# Fitting a minibinder to a YlxR domain-containing protein

The surface our binder covers on its target, a YlxR domain-containing protein, spans a pair of strands, the loop between them and the C-terminal helix. It offers a small hydrophobic patch with polar groups on either side. The binder, 87 residues long, meets it with two helices. Every structure and binding effect here is computed rather than measured.

Target sequence: MTETADARPEKLRERTCIGCRKRDSPSDLLRMTVSGGRVLPDPAHRAPGRGAHLHPVTECLDLAERRKAFPRAFKVPGPLDLTLVRAQVEQ

Starting binder: SPELRAAVAIAASILLKMVRTRDDEDFERKRRLVLRAHRKVRGDRGEAEIERLLRQLGRVRRRAAGNPRAEREFRRLVRQIVRILAQ

Here is the predicted structure of the unmutated complex.
Amino acid sequence: MTETADARPEKLRERTCIGCRKRDSPSDLLRMTVSGGRVLPDPAHRAPGRGAHLHPVTECLDLAERRKAFPRAFKVPGPLDLTLVRAQVEQ
Amino acid sequence: SPELRAAVAIAASILLKMVRTRDDEDFERKRRLVLRAHRKVRGDRGEAEIERLLRQLGRVRRRAAGNPRAEREFRRLVRQIVRILAQ
């Protein structure tokens, strides 16, 4: 008799980095949201709303910007202000 | 506001790393990141005071190697800057 319920897919979902397009654990990615035309870092994964994910390295941030991934991911017209996300990544 | 909270959190994180930053170029780079985060969210509010406190921070850092009193002063200045950022 088994009591095991499989809840792993919902609890272990990978996310896609919008820069390099590779999948990874949410714990290895920077979550980001949008507010007031700005992309906001959410390193604690606690902010409400639509999120997007990025490896916290300048290579992936630059790829995402070149690919215009931010407006697409957040379903808003671009461009979006990336100053705070860049400061988060570059610290 | 969520923008202000994000900018304050980023600035605080950078300031705490500056305690142990020994390279002058990297210290200045971090100083500029703090100012950029502040300006993007708050504009000119408190900028002159933050710049003054950041200059004090640079002077205290030069004295801080192996000096617990200077390190405590550094951390006190960090708290003052964070308070202004959050206003």

Each step edits the working design, the best binder so far.

## Step 1: Ile10 to Trp

Problem: Ile10, on the binder's first helix, rests against target Pro41, Leu84 and Ala87. Can Ile10 to Trp be regarded as beneficial?

Solution: No, it is predicted to be highly detrimental. No reliable binding arrangement emerges, probably because the indole is too large for this patch.

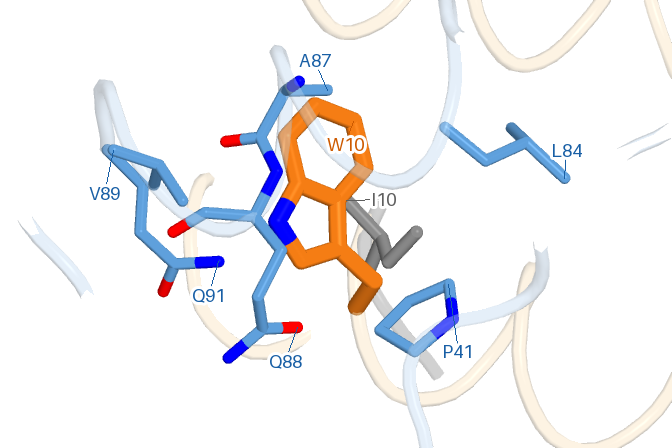
Ile10 to Trp on the earlier pose, near target Pro41, Leu84 and Ala87, with the old side chain gray, the new orange and target residues blue. Only one of the repeated predictions is pictured each time, with dashes for its possible hydrogen bonds; a bond that most other predictions lack is treated as absent in the text.

## Step 2: Arg29 to Phe

Problem: Arg29, on the binder's second helix, hydrogen-bonds to the backbone of target Glu90. Our budget covers only improvements. Does Arg29 to Phe qualify?

Solution: It doesn't; predicted binding drops sharply. The binder's placement becomes uncertain, and a ring unable to donate that bond likely suits this polar spot poorly.

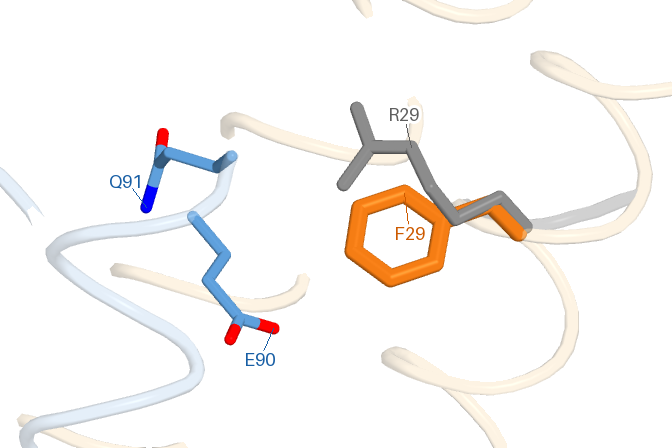
Arg29 to Phe on the earlier pose, beside target Glu90 and Gln91.

## Step 3: Ile10 to Tyr

Problem: True or false: Ile10 to Tyr, facing target Pro41, Leu84 and Ala87, would outperform the working design.

Solution: False, it is predicted to underperform badly. No convincing complex appears, again suggesting too little room for an aromatic ring.

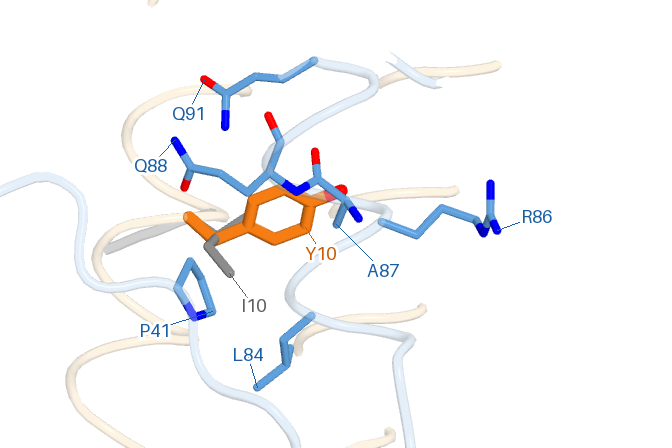
Ile10 to Tyr on the earlier pose, near target Pro41, Leu84 and Ala87.

## Step 4: Ile10 to Val

Problem: Does Ile10 to Val, against that same hydrophobic trio, favor or disfavor binding?

Solution: It strongly favors predicted binding and is carried forward. Val10 touches target Pro41, Ala87 and Gln88, while binder Ala7 now meets target Leu84. Removing one carbon may let the helix settle more comfortably.

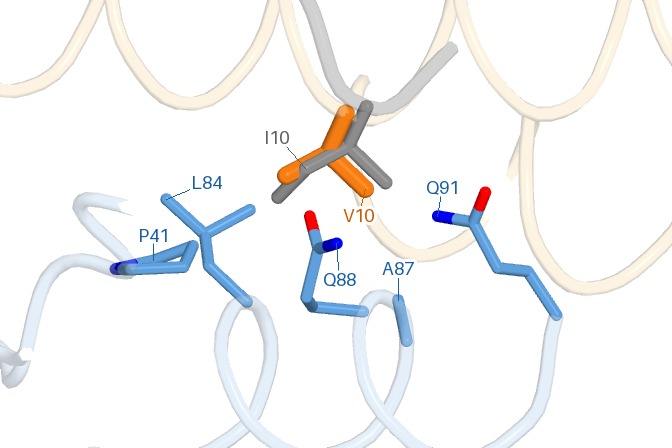
Ile10 to Val among target Pro41, Leu84, Ala87 and Gln88.

## Step 5: Lys17 to Gln

Problem: Binder Lys17, on the first helix, lies against target Gln91 and hydrogen-bonds to it. What is the net effect of Lys17 to Gln?

Solution: A large predicted loss. Gln17 keeps both interactions, so the contacts don't explain it. Positive charge near the target's C-terminus may matter.

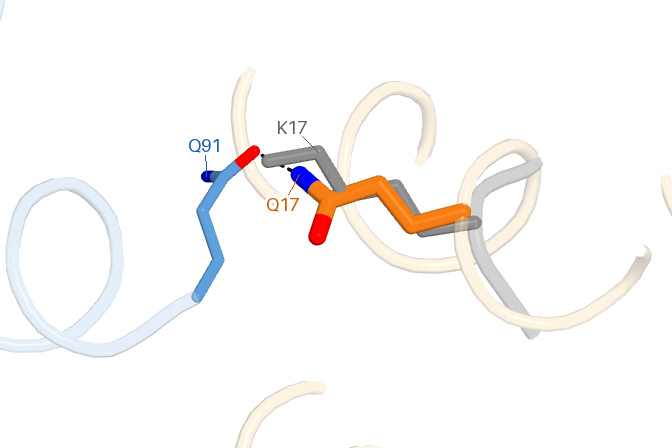
Lys17 to Gln beside target Gln91.

## Step 6: Ala6 to Trp

Problem: Binder Ala6, on the first helix, touches target Leu40. Is Ala6 to Trp beneficial?

Solution: No, it is computed to be severely detrimental. The binder finds no dependable position, presumably because the indole cannot fit where a methyl sits.

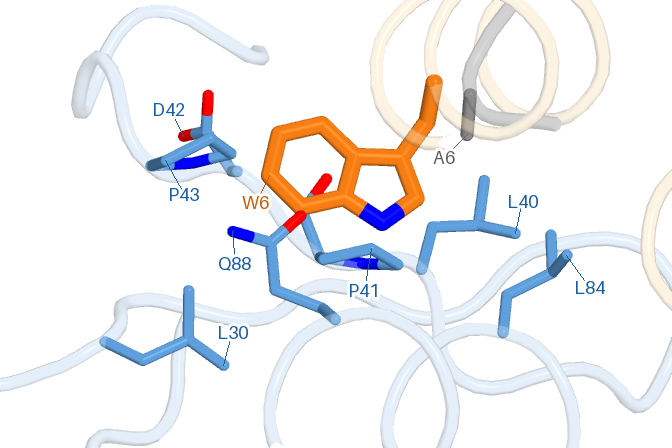
Ala6 to Trp on the earlier pose, near target Leu40, Pro41 and Leu84.

## Step 7: Lys17 to His

Problem: Lys17 to His changes a hydrogen-bonding and packing partner of target Gln91. Does it earn a place in our budget?

Solution: It doesn't; predicted binding falls steeply. His17 keeps the hydrogen bond but loses the packing. Like glutamine, the mostly neutral histidine lacks lysine's charge and reach, a plausible shared cause.

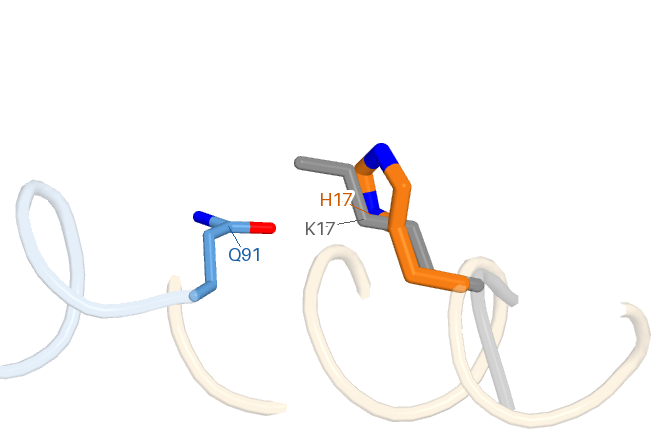
Lys17 to His beside target Gln91.

## Step 8: Glu3 to His

Problem: Glu3, early in the binder's first helix, hydrogen-bonds to target Ser35 and the Gly36 backbone. True or false: Glu3 to His would outperform the working design.

Solution: False, it is predicted to fall far short. His3 instead touches and hydrogen-bonds to target Arg38. Binder Arg36 gains a salt bridge to target Glu90, but binder Lys40 loses its backbone bond to target Arg38, and binder Val41 leaves target Leu84. Glutamate seems to anchor the loop.

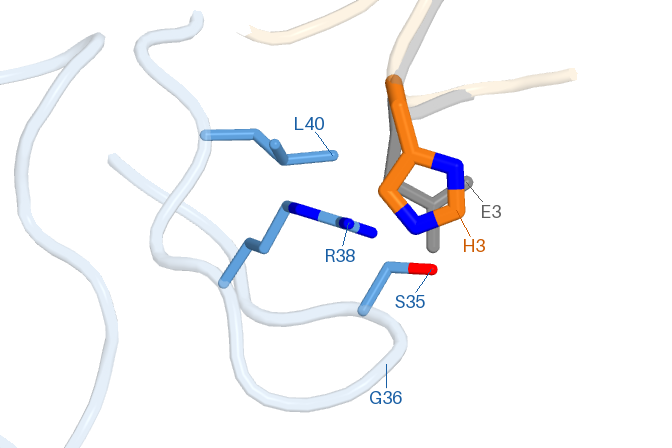
Glu3 to His near target Ser35, Gly36 and Arg38.

## Step 9: Ser13 to His

Problem: Binder Ser13, on the first helix, hydrogen-bonds to target Gln91. Does Ser13 to His favor or disfavor binding?

Solution: It heavily disfavors predicted binding. No trustworthy arrangement results; perhaps the ring crowds a space sized for a hydroxyl.

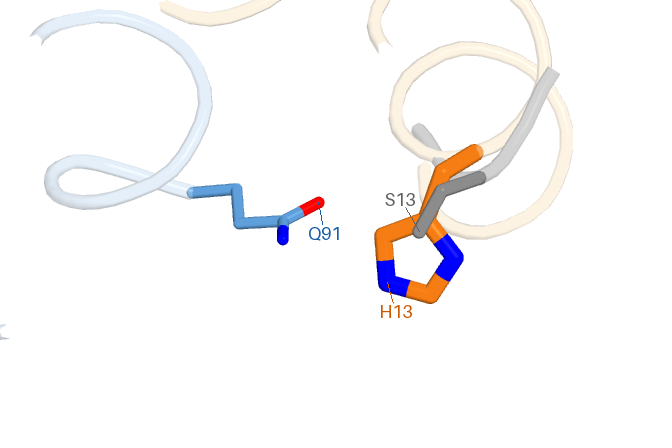
Ser13 to His beside target Gln91.

## Step 10: Arg29 to Glu

Problem: Binder Arg29 bonds to the backbone of target Glu90. What is the net effect of Arg29 to Glu?

Solution: A predicted loss. Glu29 makes no lasting target contact, probably because it, like phenylalanine, cannot donate a hydrogen bond to a carbonyl.

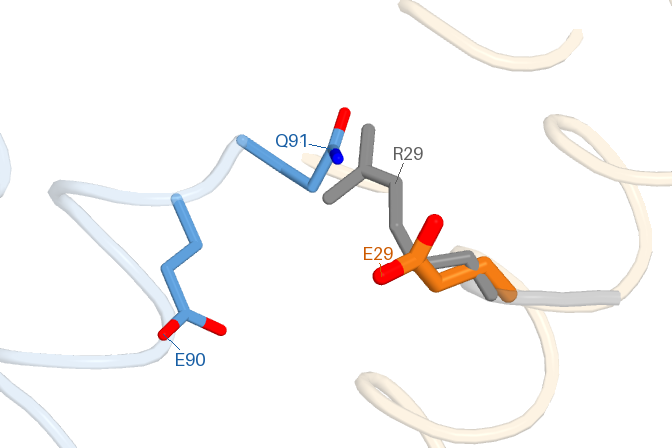
Arg29 to Glu near target Glu90 and Gln91.

## Step 11: Lys40 to Glu

Problem: Binder Lys40, on the second helix, touches target Thr83, forms a salt bridge with target Asp81 and makes a backbone hydrogen bond to target Arg38. Is Lys40 to Glu beneficial?

Solution: No, it is predicted to be inconsequential and is set aside. Glu40 keeps the backbone bond and, on the target, adds a salt bridge to Arg38, a hydrogen bond to Thr83 and contact with Leu84. Binder Arg36 also pairs with target Glu90. Repulsion from target Asp81, and binder Val41 leaving target Leu84, may cancel these gains.

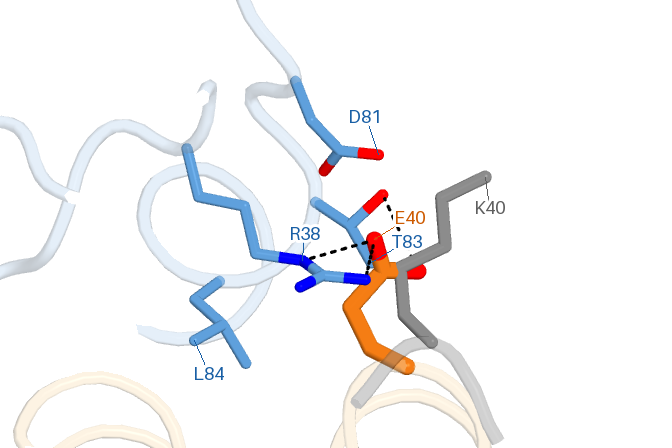
Lys40 to Glu among target Arg38, Asp81, Thr83 and Leu84.

## Step 12: Phe74 to Ala

Problem: Phe74, on the binder's fourth helix, has no persistent target contact. Does Phe74 to Ala qualify for our budget?

Solution: It qualifies; predicted binding rises, and the edit stays. Ala74 is also away from the target, so contacts leave this gain unexplained.

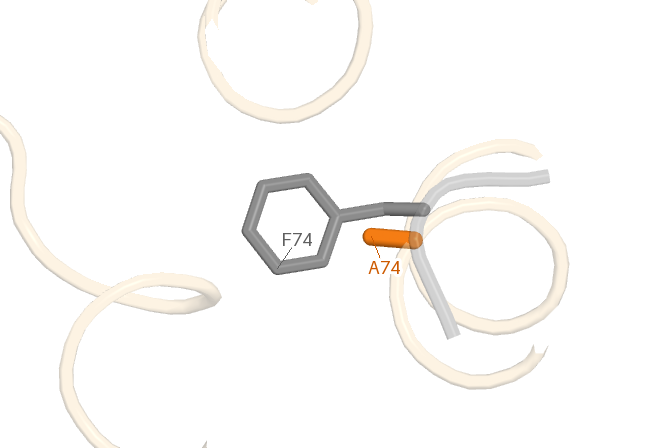
Phe74 to Ala, with no target residue close enough to draw.

## Step 13: Arg36 to Glu

Problem: Binder Arg36, on the second helix, leans on target Thr83. True or false: Arg36 to Glu would outperform the working design.

Solution: False, the two roughly tie in prediction, so arginine remains. Glu36 only grazes Thr83, while binder Ile14 picks up target Ala87, possibly compensating.

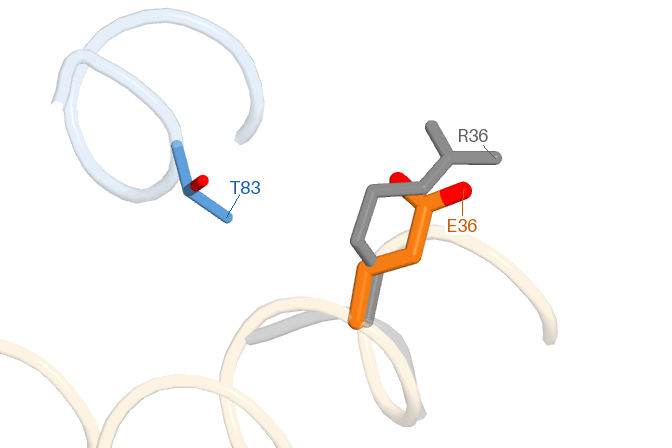
Arg36 to Glu beside target Thr83.

## Step 14: Lys40 to Ala

Problem: Binder Lys40 still engages target Arg38, Asp81 and Thr83. Does Lys40 to Ala favor or disfavor binding?

Solution: It favors predicted binding and joins the working design. Ala40 loses the salt bridge but keeps the backbone bond and Thr83 contact, and binder Val41 now reaches target Arg38. Long side chains of either charge may cost more here than they return.

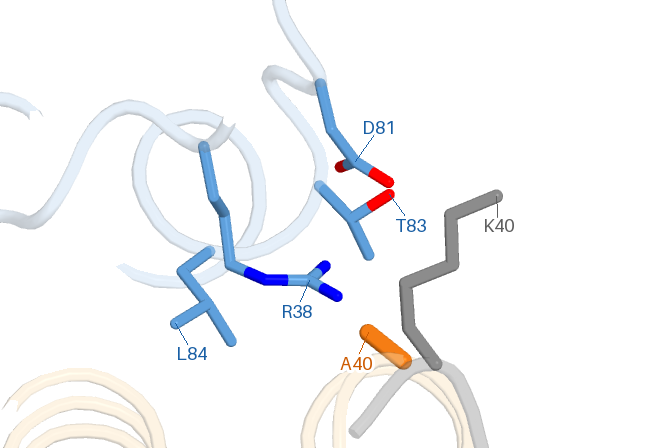
Lys40 to Ala near target Arg38, Asp81 and Thr83.

## Step 15: Glu3 to Lys

Problem: Binder Glu3 holds target Ser35 and Gly36. What is the net effect of Glu3 to Lys?

Solution: A large predicted loss. Lys3 lies against the similarly charged target Arg38, while binder Pro2 and Val41 part from target Ser35 and Arg38, respectively. As with histidine, losing the loop bonds likely hurts, here compounded by repulsion.

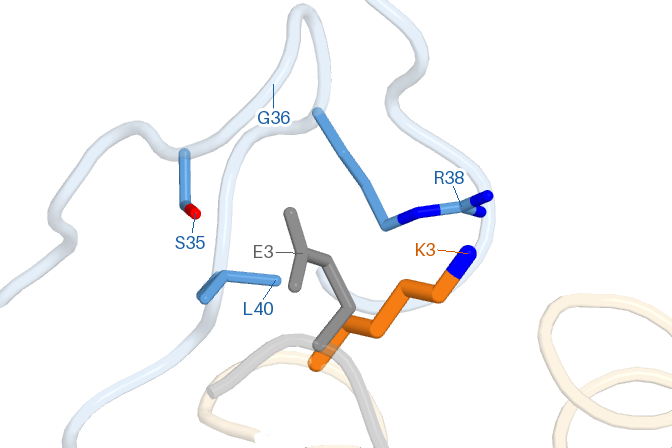
Glu3 to Lys near target Ser35, Gly36 and Arg38.

## Step 16: Ala6 to Thr

Problem: Binder Ala6 sits against target Leu40. Can Ala6 to Thr be regarded as beneficial?

Solution: No, it is predicted to be inconsequential, so alanine stays. Thr6 touches target Leu40, Pro41 and Leu84, but binder Pro2 and Val10 lose target Ser35 and Pro41, respectively, apparently an even trade.

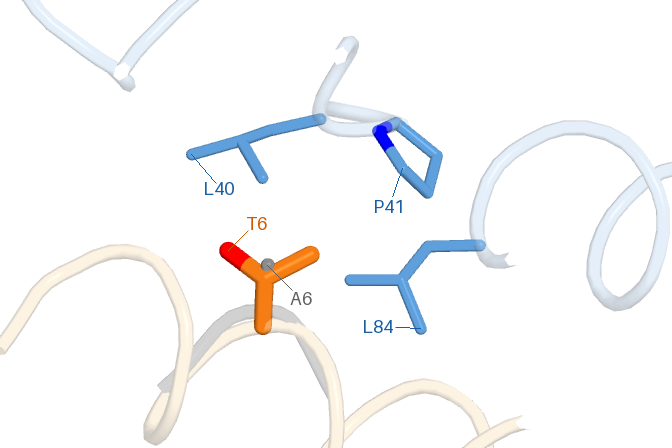
Ala6 to Thr among target Leu40, Pro41 and Leu84.

## What this target wants

The best design combines Ile10 to Val, Phe74 to Ala and Lys40 to Ala. Its predicted binding far exceeds that of the start, and its interface is confidently modelled.

Final binder: SPELRAAVAVAASILLKMVRTRDDEDFERKRRLVLRAHRAVRGDRGEAEIERLLRQLGRVRRRAAGNPRAEREARRLVRQIVRILAQ

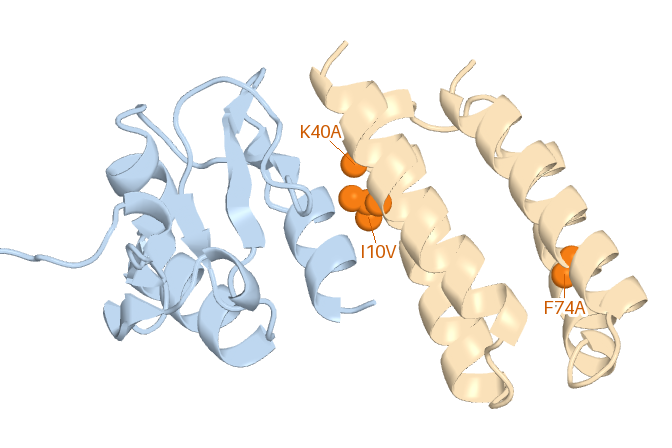
The final complex, target pale blue and binder pale orange, with side chains that differ from the start as orange spheres.

The predictions favor small binder residues over the target's hydrophobic patch: valine at 10 and alanine or threonine at 6. Around them, they favor binder Glu3 accepting hydrogen bonds from the target's loop, and binder Ser13, Lys17 and Arg29 bonding to target Glu90 and Gln91. At binder position 40, alanine preserves the backbone bond and fares better than either charged residue; it is also preferred to phenylalanine at 74, outside the interface.

They argue against bulky rings at binder positions 6, 10 and 13, against giving up the carboxylate at 3, and against removing the long, positive donors at 17 and 29.